Scientist: The target is a nuclear transport factor 2 family protein from Pseudomonadota: MRGAAMTRSSGTVARSLAAELWRLFDAGRFRDALPLLSEDFEAHWPNTRERIRSREDFIALNENYPGAWRCTVRRIEEYTEGVVTVTEIGDGKTGFFAVSFFTVRAGRIAAAEEYFGENGPPPFDRSAWAERY

The starting antibody Fv, numbered sequentially along each chain, is: VH: EVQLQESGPSLVKPSQTLSLTCSVTGDSVTRGYYSWIRKFPGNKLEYMGYIEQVGYTYYHPSLKSRISITRDTSKNQYYLQLNSVTTEDTATYYCASGLVGVWGAGTTVTVSS VL: DIVLTQSPATLSVTPGDSVSLSCRASQSVGILLHWYQQKSHESPRLLIKYATELASGIPSRFSGSGSGTDFTLSINSVETEDFGMYFCQQLMEFPQTFGGGTKLEIK

Folding the sequences together gives this model.
Amino acid sequence: MRGAAMTRSSGTVARSLAAELWRLFDAGRFRDALPLLSEDFEAHWPNTRERIRSREDFIALNENYPGAWRCTVRRIEEYTEGVVTVTEIGDGKTGFFAVSFFTVRAGRIAAAEEYFGENGPPPFDRSAWAERY
Amino acid sequence: EVQLQESGPSLVKPSQTLSLTCSVTGDSVTRGYYSWIRKFPGNKLEYMGYIEQVGYTYYHPSLKSRISITRDTSKNQYYLQLNSVTTEDTATYYCASGLVGVWGAGTTVTVSS
Amino acid sequence: DIVLTQSPATLSVTPGDSVSLSCRASQSVGILLHWYQQKSHESPRLLIKYATELASGIPSRFSGSGSGTDFTLSINSVETEDFGMYFCQQLMEFPQTFGGGTKLEIK
């Protein structure tokens, strides 16, 4: 059980920034997230070999992404340089997970490196070894 | 837009537990983070703690031994429980959402015998 | 904890005056500082978010400036509805903290 009984002694600014970014994205309030990103922000998307050179482009790309998506944060984990989030993104029919490594400096998100995995059926019958859930 | 409404007793006796409810509309209590803030007589504000999207709670160090923040997803509510209150806990209590500072209307609680 | 020191504690002005309210942080908070207005018997009203951004629905006579440790809320041509309490909040470090407030009152 991971609900309200999980208490931490202190929270980091990195955790709060990532939580707020996903809250705003879930609400479709992409432009409101702009101040959370540093002026020299860049993002990398290794799945497609894409590099987003500015916070403005990152916001615009997400704002203009086709479809009506909801973002459900599944995990937030801190590390020395920032925070990693696991967020499920879906429209009620299809979805995917984003694993996002956010680097945080001076109270802003300075970089994102994000990995995507689509939801879907197993690629072949492997029920001899795995149960679906 | 997110709207927050506090409810609970206006009078609590010393040594009892203060229990407050925040009803959330316009957003899910699991899709953002939600906090409790109180304003003392004399206009001093104190950030008491919060619960984040994934369920972790964070409490002001001076309150950590007697505070609990919980939520109920089915009712879209979150709660403050403050144990062993004294007259120094007399304040207006606010629920609030996110970093942008969306606040509820507030509820005044007096701790008096 | 990050201490926010607001000055002056009280500012007495005539409607039409322009004023500046100060908030100083004991250590850098970057731009993670909000300004609120609170009138008697009301909840706090967000005026400025992230040091400089005017919140939705707030008149343009309000503005914010600063970053790091020194922040200013400016009101150009104070109106009668502007009297009340003003306070700053930092969000850089948990626990988040508030300044002691500035009371803006009619002279």

Colleague: All structures here are modeled, so every effect on binding is a prediction rather than a measurement.

Scientist: What happens with heavy R31->Y, Y33->F and T57->W, plus light M92->V?

Colleague: Heavy R31 forms a salt bridge with target D26 and hydrogen bonds to C71 and T72. Heavy Y33 rests on target A19, heavy T57 hydrogen-bonds to target M6, T7 and R8, and light M92 meets target V13 and G107. Predicted binding is far weaker, with no reliable placement of the antibody. Losing the arginine's network may matter, but four mutations share the blame.

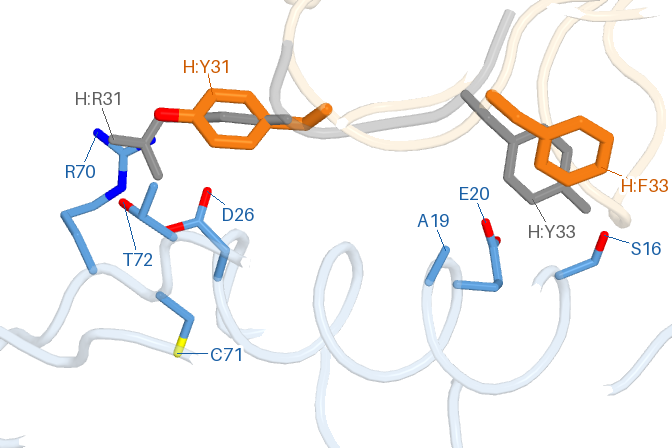
Heavy R31->Y and Y33->F near target A19, D26, C71 and T72, with old side chains gray, new ones orange and target residues blue. The close-ups each come from a single predicted structure, whose polar contacts are dashed; the text follows the consensus of the predictions, so the two can differ.

Scientist: And heavy G98->L alone?

Colleague: This CDR-H3 glycine only grazes target E20 and R23. Leucine is predicted to be very harmful, leaving no dependable pose. Perhaps there is no room, or the loop needs glycine's flexibility.

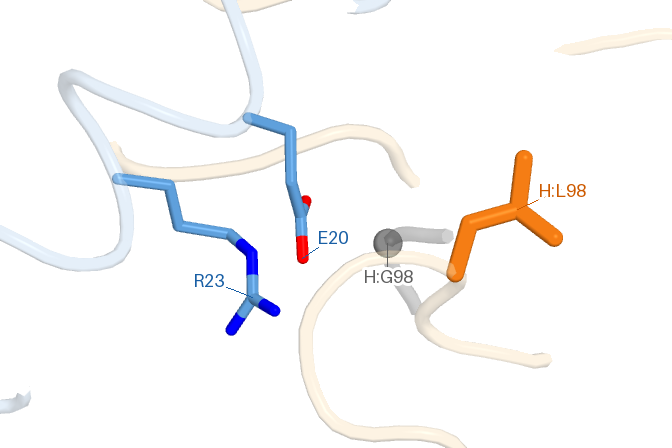
Heavy G98->L, overlaid on the earlier pose, beside target E20 and R23.

Scientist: How about heavy G55->K, Y56->G and T57->K with light E53->V?

Colleague: In CDR-H2, G55 brushes target M6, while Y56 and T57 hold the target's N-terminal stretch, and Y56 also meets R15. Light E53 touches target P35. Predicted affinity is lower. The valine still reaches P35, but none of the three new heavy residues makes lasting contact. Removing the ring and adding lysines near target arginines probably loosens this edge.

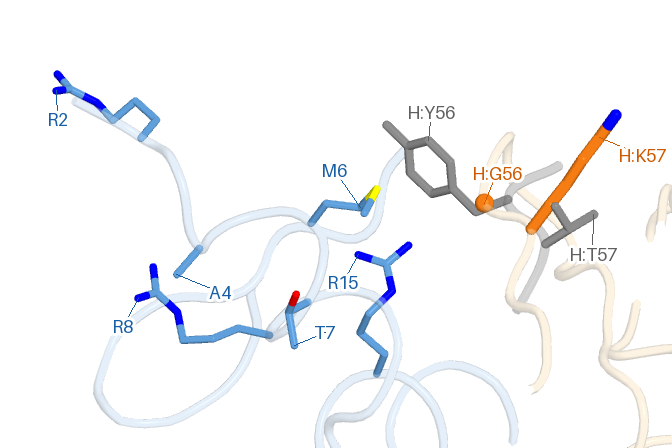
Heavy Y56->G and T57->K near target R2, M6, T7, R8 and R15.

Scientist: What about heavy G55->F and Y59->T?

Colleague: G55 lies just by target M6, and Y59 leans on target T7. The calculation strongly disfavors the pair and finds no convincing pose. A bulky ring may strain the loop, though the lost tyrosine could also matter.

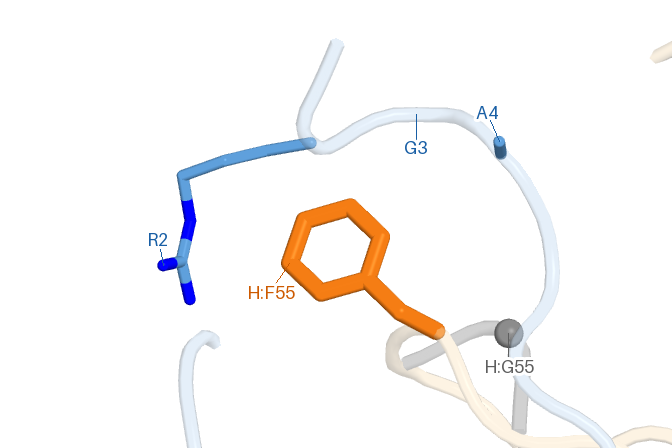
Heavy G55->F beside target R2, G3 and A4.

Scientist: And heavy Y33->F by itself?

Colleague: The tyrosine in CDR-H1 sits on target A19. This mutant is predicted to bind more tightly and becomes the reference. Phenylalanine keeps A19 and adds target E20, suggesting that this helix face suits a ring without the hydroxyl.

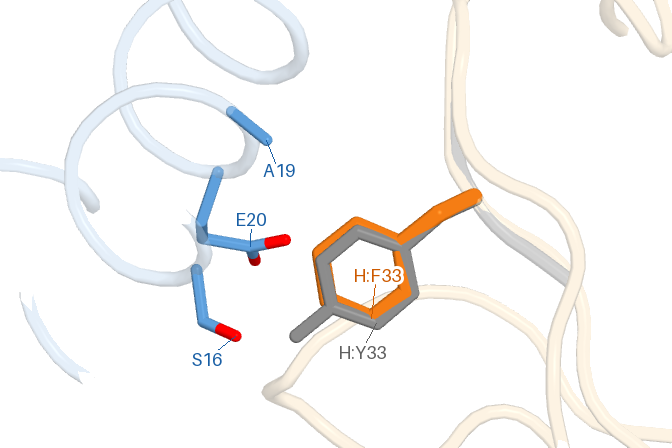
Heavy Y33->F beside target S16, A19 and E20.

Scientist: What does heavy V100->Q do?

Colleague: The valine hardly reaches target E20 and R23. Predicted binding is weaker. Glutamine hydrogen-bonds to R23, but heavy E52 loses packing on target R15, and heavy L99 on target S16. In this setting, the new bond seems not to repay those losses.

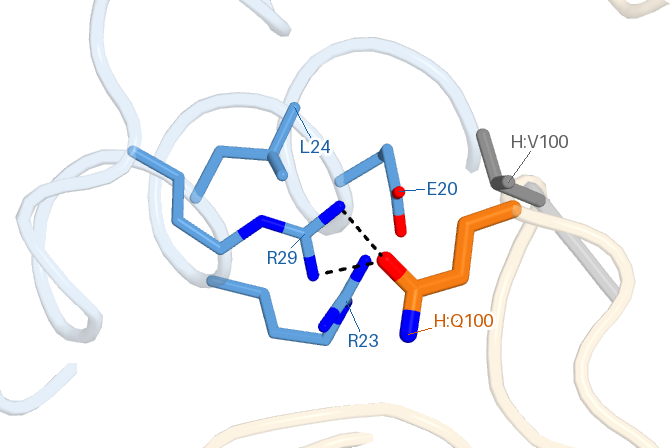
Heavy V100->Q near target E20 and R23.

Scientist: And heavy E52->P with V100->A?

Colleague: E52 forms a salt bridge with target R15, while V100 skims target E20 and R23. Predicted affinity is much lower, and the pose is uncertain. Proline removes the charge and constrains the backbone, making it the likelier cause, though it isn't isolated.

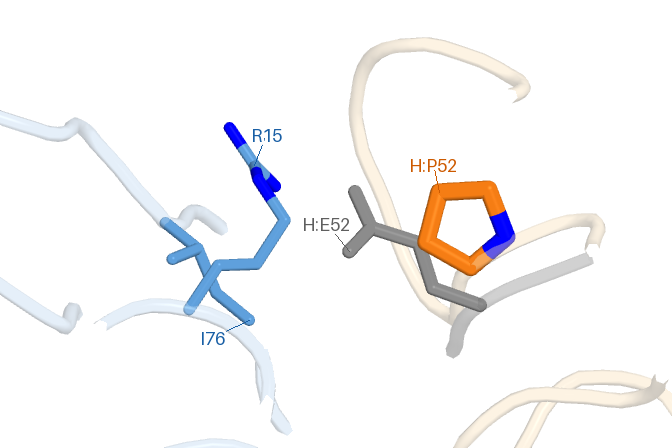
Heavy E52->P near target R15 and I76.

Scientist: How do heavy R31->L and F33->I fare?

Colleague: R31 pairs with target D26, and F33 covers target A19 and E20. Together the mutations are predicted to be very harmful. Isoleucine meets S16 and A19, but leucine makes only glancing contacts. A hydrocarbon cannot replace the salt bridge or hydrogen bonds, which plausibly contributes.

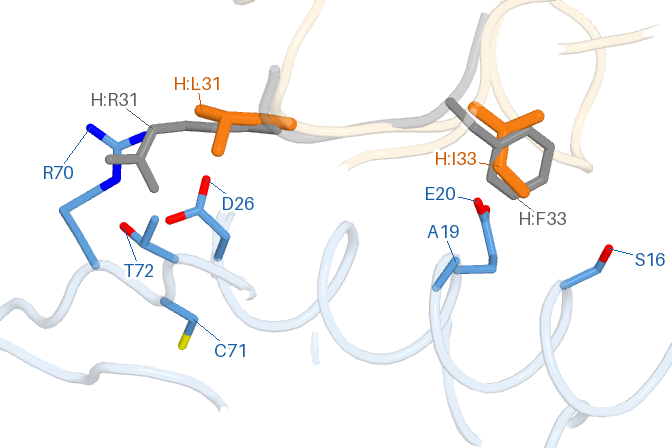
Heavy R31->L and F33->I near target S16, A19, E20 and D26.

Scientist: What about heavy L99->F?

Colleague: Leucine lies against target S16 and E20, with a backbone hydrogen bond to E20. The swap is predicted to be harmless, with no clear gain, so the reference stays. The ring keeps those contacts and adds target L17 and L36, so there appears to be room for it.

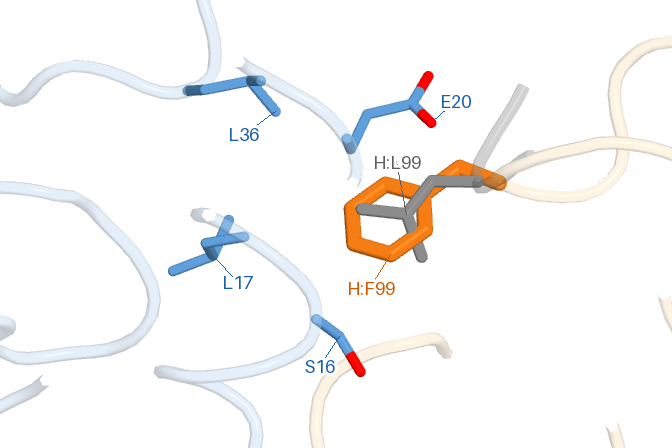
Heavy L99->F among target S16, L17, E20 and L36.

Scientist: And heavy R31->T, F33->Y and Q53->S with light F94->Y?

Colleague: Heavy R31 holds target D26, heavy F33 covers target A19 and E20, and heavy Q53 bonds to A19's backbone. Light F94 just brushes target G11. The mutant is predicted to bind far more weakly. The pose moves, and although light Y94 bonds to target S16, the shorter threonine and serine lose their predecessors' polar links, which may outweigh that gain.

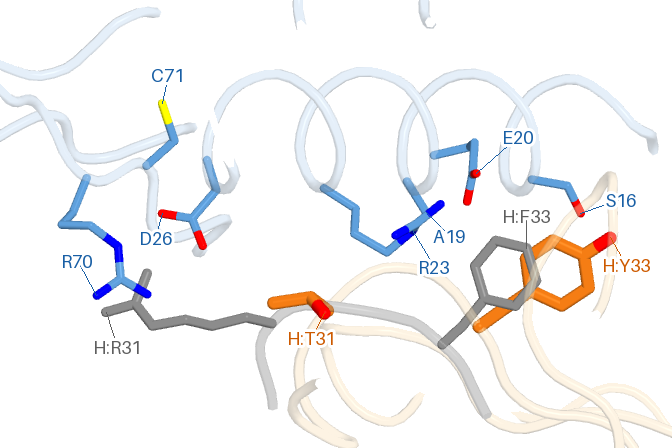
Heavy R31->T and F33->Y near target S16, A19, R23 and D26.

Scientist: What about light E53->I and F94->Y?

Colleague: E53 contacts target P35, and F94 scarcely meets target G11. Predicted affinity is higher, and both mutations enter the reference. The pose shifts, with heavy F33 moving onto target S16. Light Y94 packs against target T12, V13 and S16 and hydrogen-bonds to S9 and S16, while light I53 makes little contact. The tyrosine looks like the main contributor, but the pair is not separated.

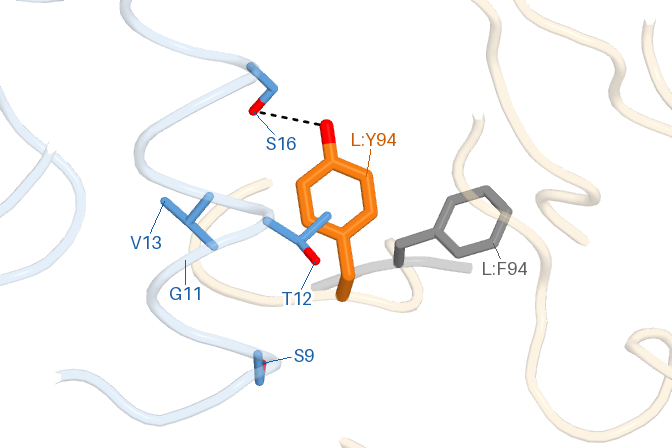
Light F94->Y near target S9, T12, V13 and S16.

Scientist: And heavy Y58->I with L99->P?

Colleague: Y58 rests on target T12, and L99 on target S16, L17 and E20. The calculation heavily disfavors this mutant. Isoleucine keeps T12, but proline retains only packing on E20. With no backbone NH, it cannot donate a hydrogen bond, a plausible cost. Light Y94 also loses its bond to target S16.

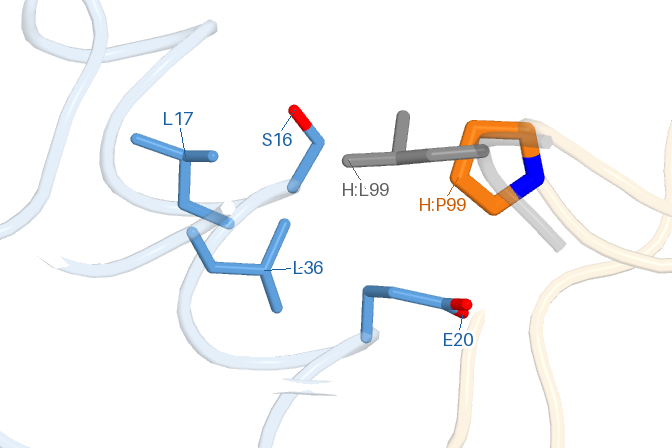
Heavy L99->P beside target S16, L17 and E20.

Scientist: How about heavy Y56->F and light M92->K?

Colleague: Heavy Y56 now lies against target R15, and light M92 against target A106 and G107. Predicted binding is about the same, so neither is kept. Phenylalanine still meets R15 and lysine still meets A106, suggesting that the hydroxyl and methionine are dispensable here.

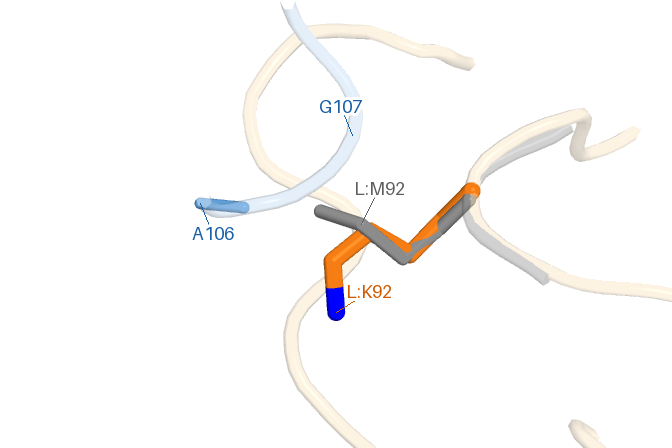
Light M92->K beside target A106 and G107.

Scientist: And heavy Y56->F with light Y94->E?

Colleague: Heavy Y56 contacts target R15, while light Y94 bonds to target S9 and S16. Predicted affinity is essentially unchanged, and the reference stands. The ring at 56 keeps R15, but glutamate makes only faint contacts. The contacts don't explain this tolerance, which cautions against crediting Y94 for the earlier gain.

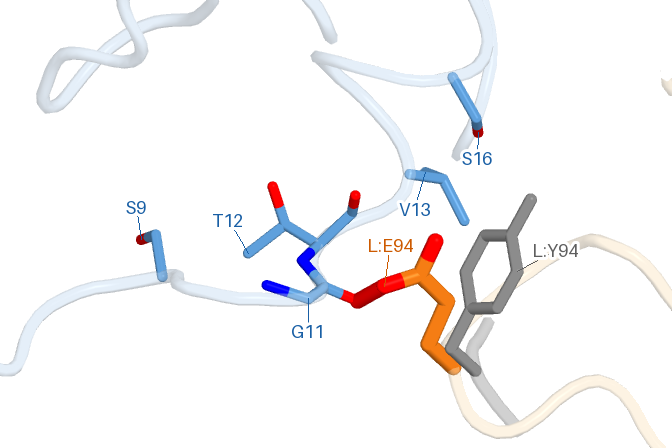
Light Y94->E near target S9, T12, V13 and S16.

Scientist: What about heavy G32->E, Y50->T and L99->T with light I31->W?

Colleague: Heavy G32 grazes target R23, heavy Y50 meets target T12 and S16, heavy L99 covers target S16, L17 and E20, and light I31 touches target R108. Predicted binding is much weaker. In a shifted pose, tryptophan adds target P35 and L36, but heavy T50 loses contact and heavy T99 keeps only E20. Heavy E32 also approaches target E20, so repulsion may compound the lost packing.

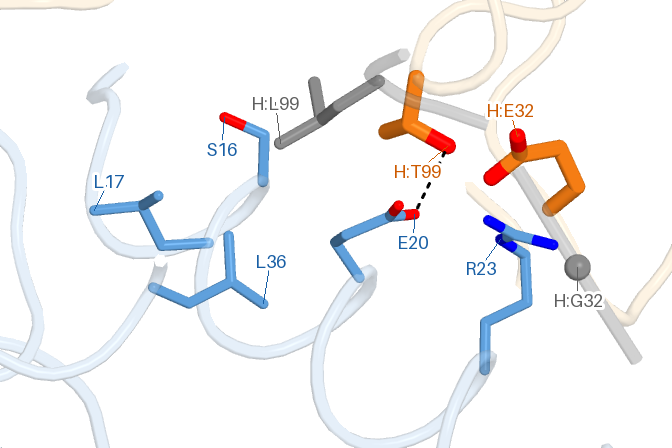
Heavy L99->T and G32->E near target S16, L17, E20 and R23.

Scientist: And heavy R31->D, V54->Q and L99->R with light K49->N?

Colleague: Heavy R31 and light K49 form salt bridges with target D26 and D32, respectively. Heavy V54 lies along target V73 to R75, and heavy L99 against target L17 and its neighbors. The set is predicted to be very harmful, yielding no trustworthy pose. Removing both positive charges and making two nonpolar contacts polar could all contribute.

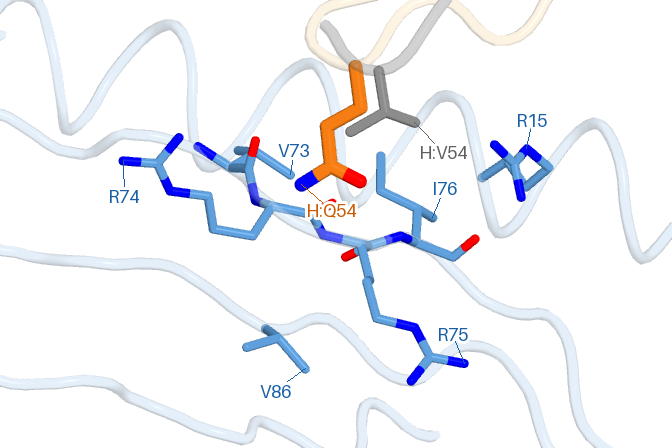
Heavy V54->Q, overlaid on the earlier pose, near target V73, R74, R75 and I76.

Scientist: What about heavy E52->D, G55->E, L99->F and V100->Q?

Colleague: E52 pairs with target R15, G55 has no stable contact, L99 covers target S16, L17 and E20, and V100 skims E20 and R23. This mutant is predicted to bind more tightly and becomes the reference. Heavy D52 keeps the salt bridge, F99 keeps the packing, and E55 stays clear of the target. Heavy Q100 and R31 now pack against target R23, which gains a salt bridge from heavy D27. That cluster may explain the gain, but V100->Q alone was disfavored earlier, so context seems to matter.

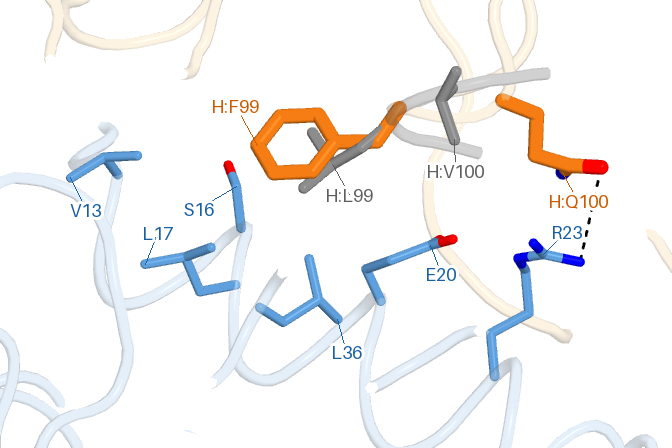
Heavy L99->F and V100->Q near target S16, L17, E20 and R23.

Scientist: Which design is best overall?

Colleague: That one, with a confidently modeled interface and far higher predicted affinity than the start. It carries heavy Y33->F, E52->D, G55->E, L99->F and V100->Q, plus light E53->I and F94->Y: VH: EVQLQESGPSLVKPSQTLSLTCSVTGDSVTRGFYSWIRKFPGNKLEYMGYIDQVEYTYYHPSLKSRISITRDTSKNQYYLQLNSVTTEDTATYYCASGFQGVWGAGTTVTVSS VL: DIVLTQSPATLSVTPGDSVSLSCRASQSVGILLHWYQQKSHESPRLLIKYATILASGIPSRFSGSGSGTDFTLSINSVETEDFGMYFCQQLMEYPQTFGGGTKLEIK

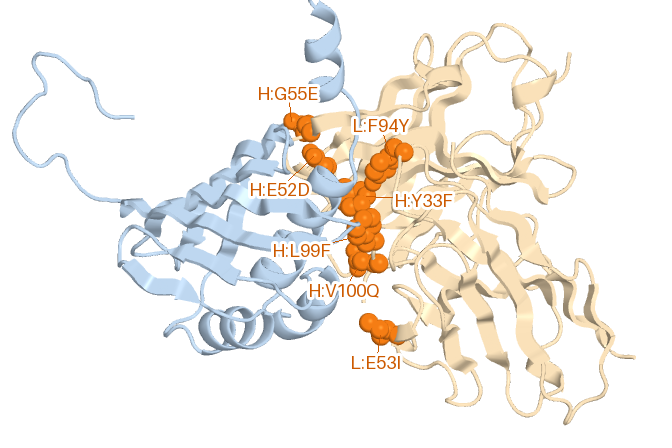
The final complex, with the target pale blue, the binder pale orange and side chains that differ from the start as orange spheres.

Scientist: So what does this target want from a binder?

Colleague: The predictions favor complementary charges along the target's helix from R15 to D26: arginine at heavy 31 for D26, and acids at heavy 52 and 27 for R15 and R23. Between them, they favor phenylalanine at heavy 33 and leucine or phenylalanine at heavy 99. Heavy Q53 bonds to target A19, heavy V54 covers the strand around target V73, and a ring at heavy 56 meets R15. The light chain packs near target P35 and G107, with some latitude at light 92 and 94.

The calculations disfavor leucine in place of heavy G98. Every mutant that replaces heavy R31, or puts proline at heavy 52 or 99, also has much lower predicted affinity, although those changes always come with others.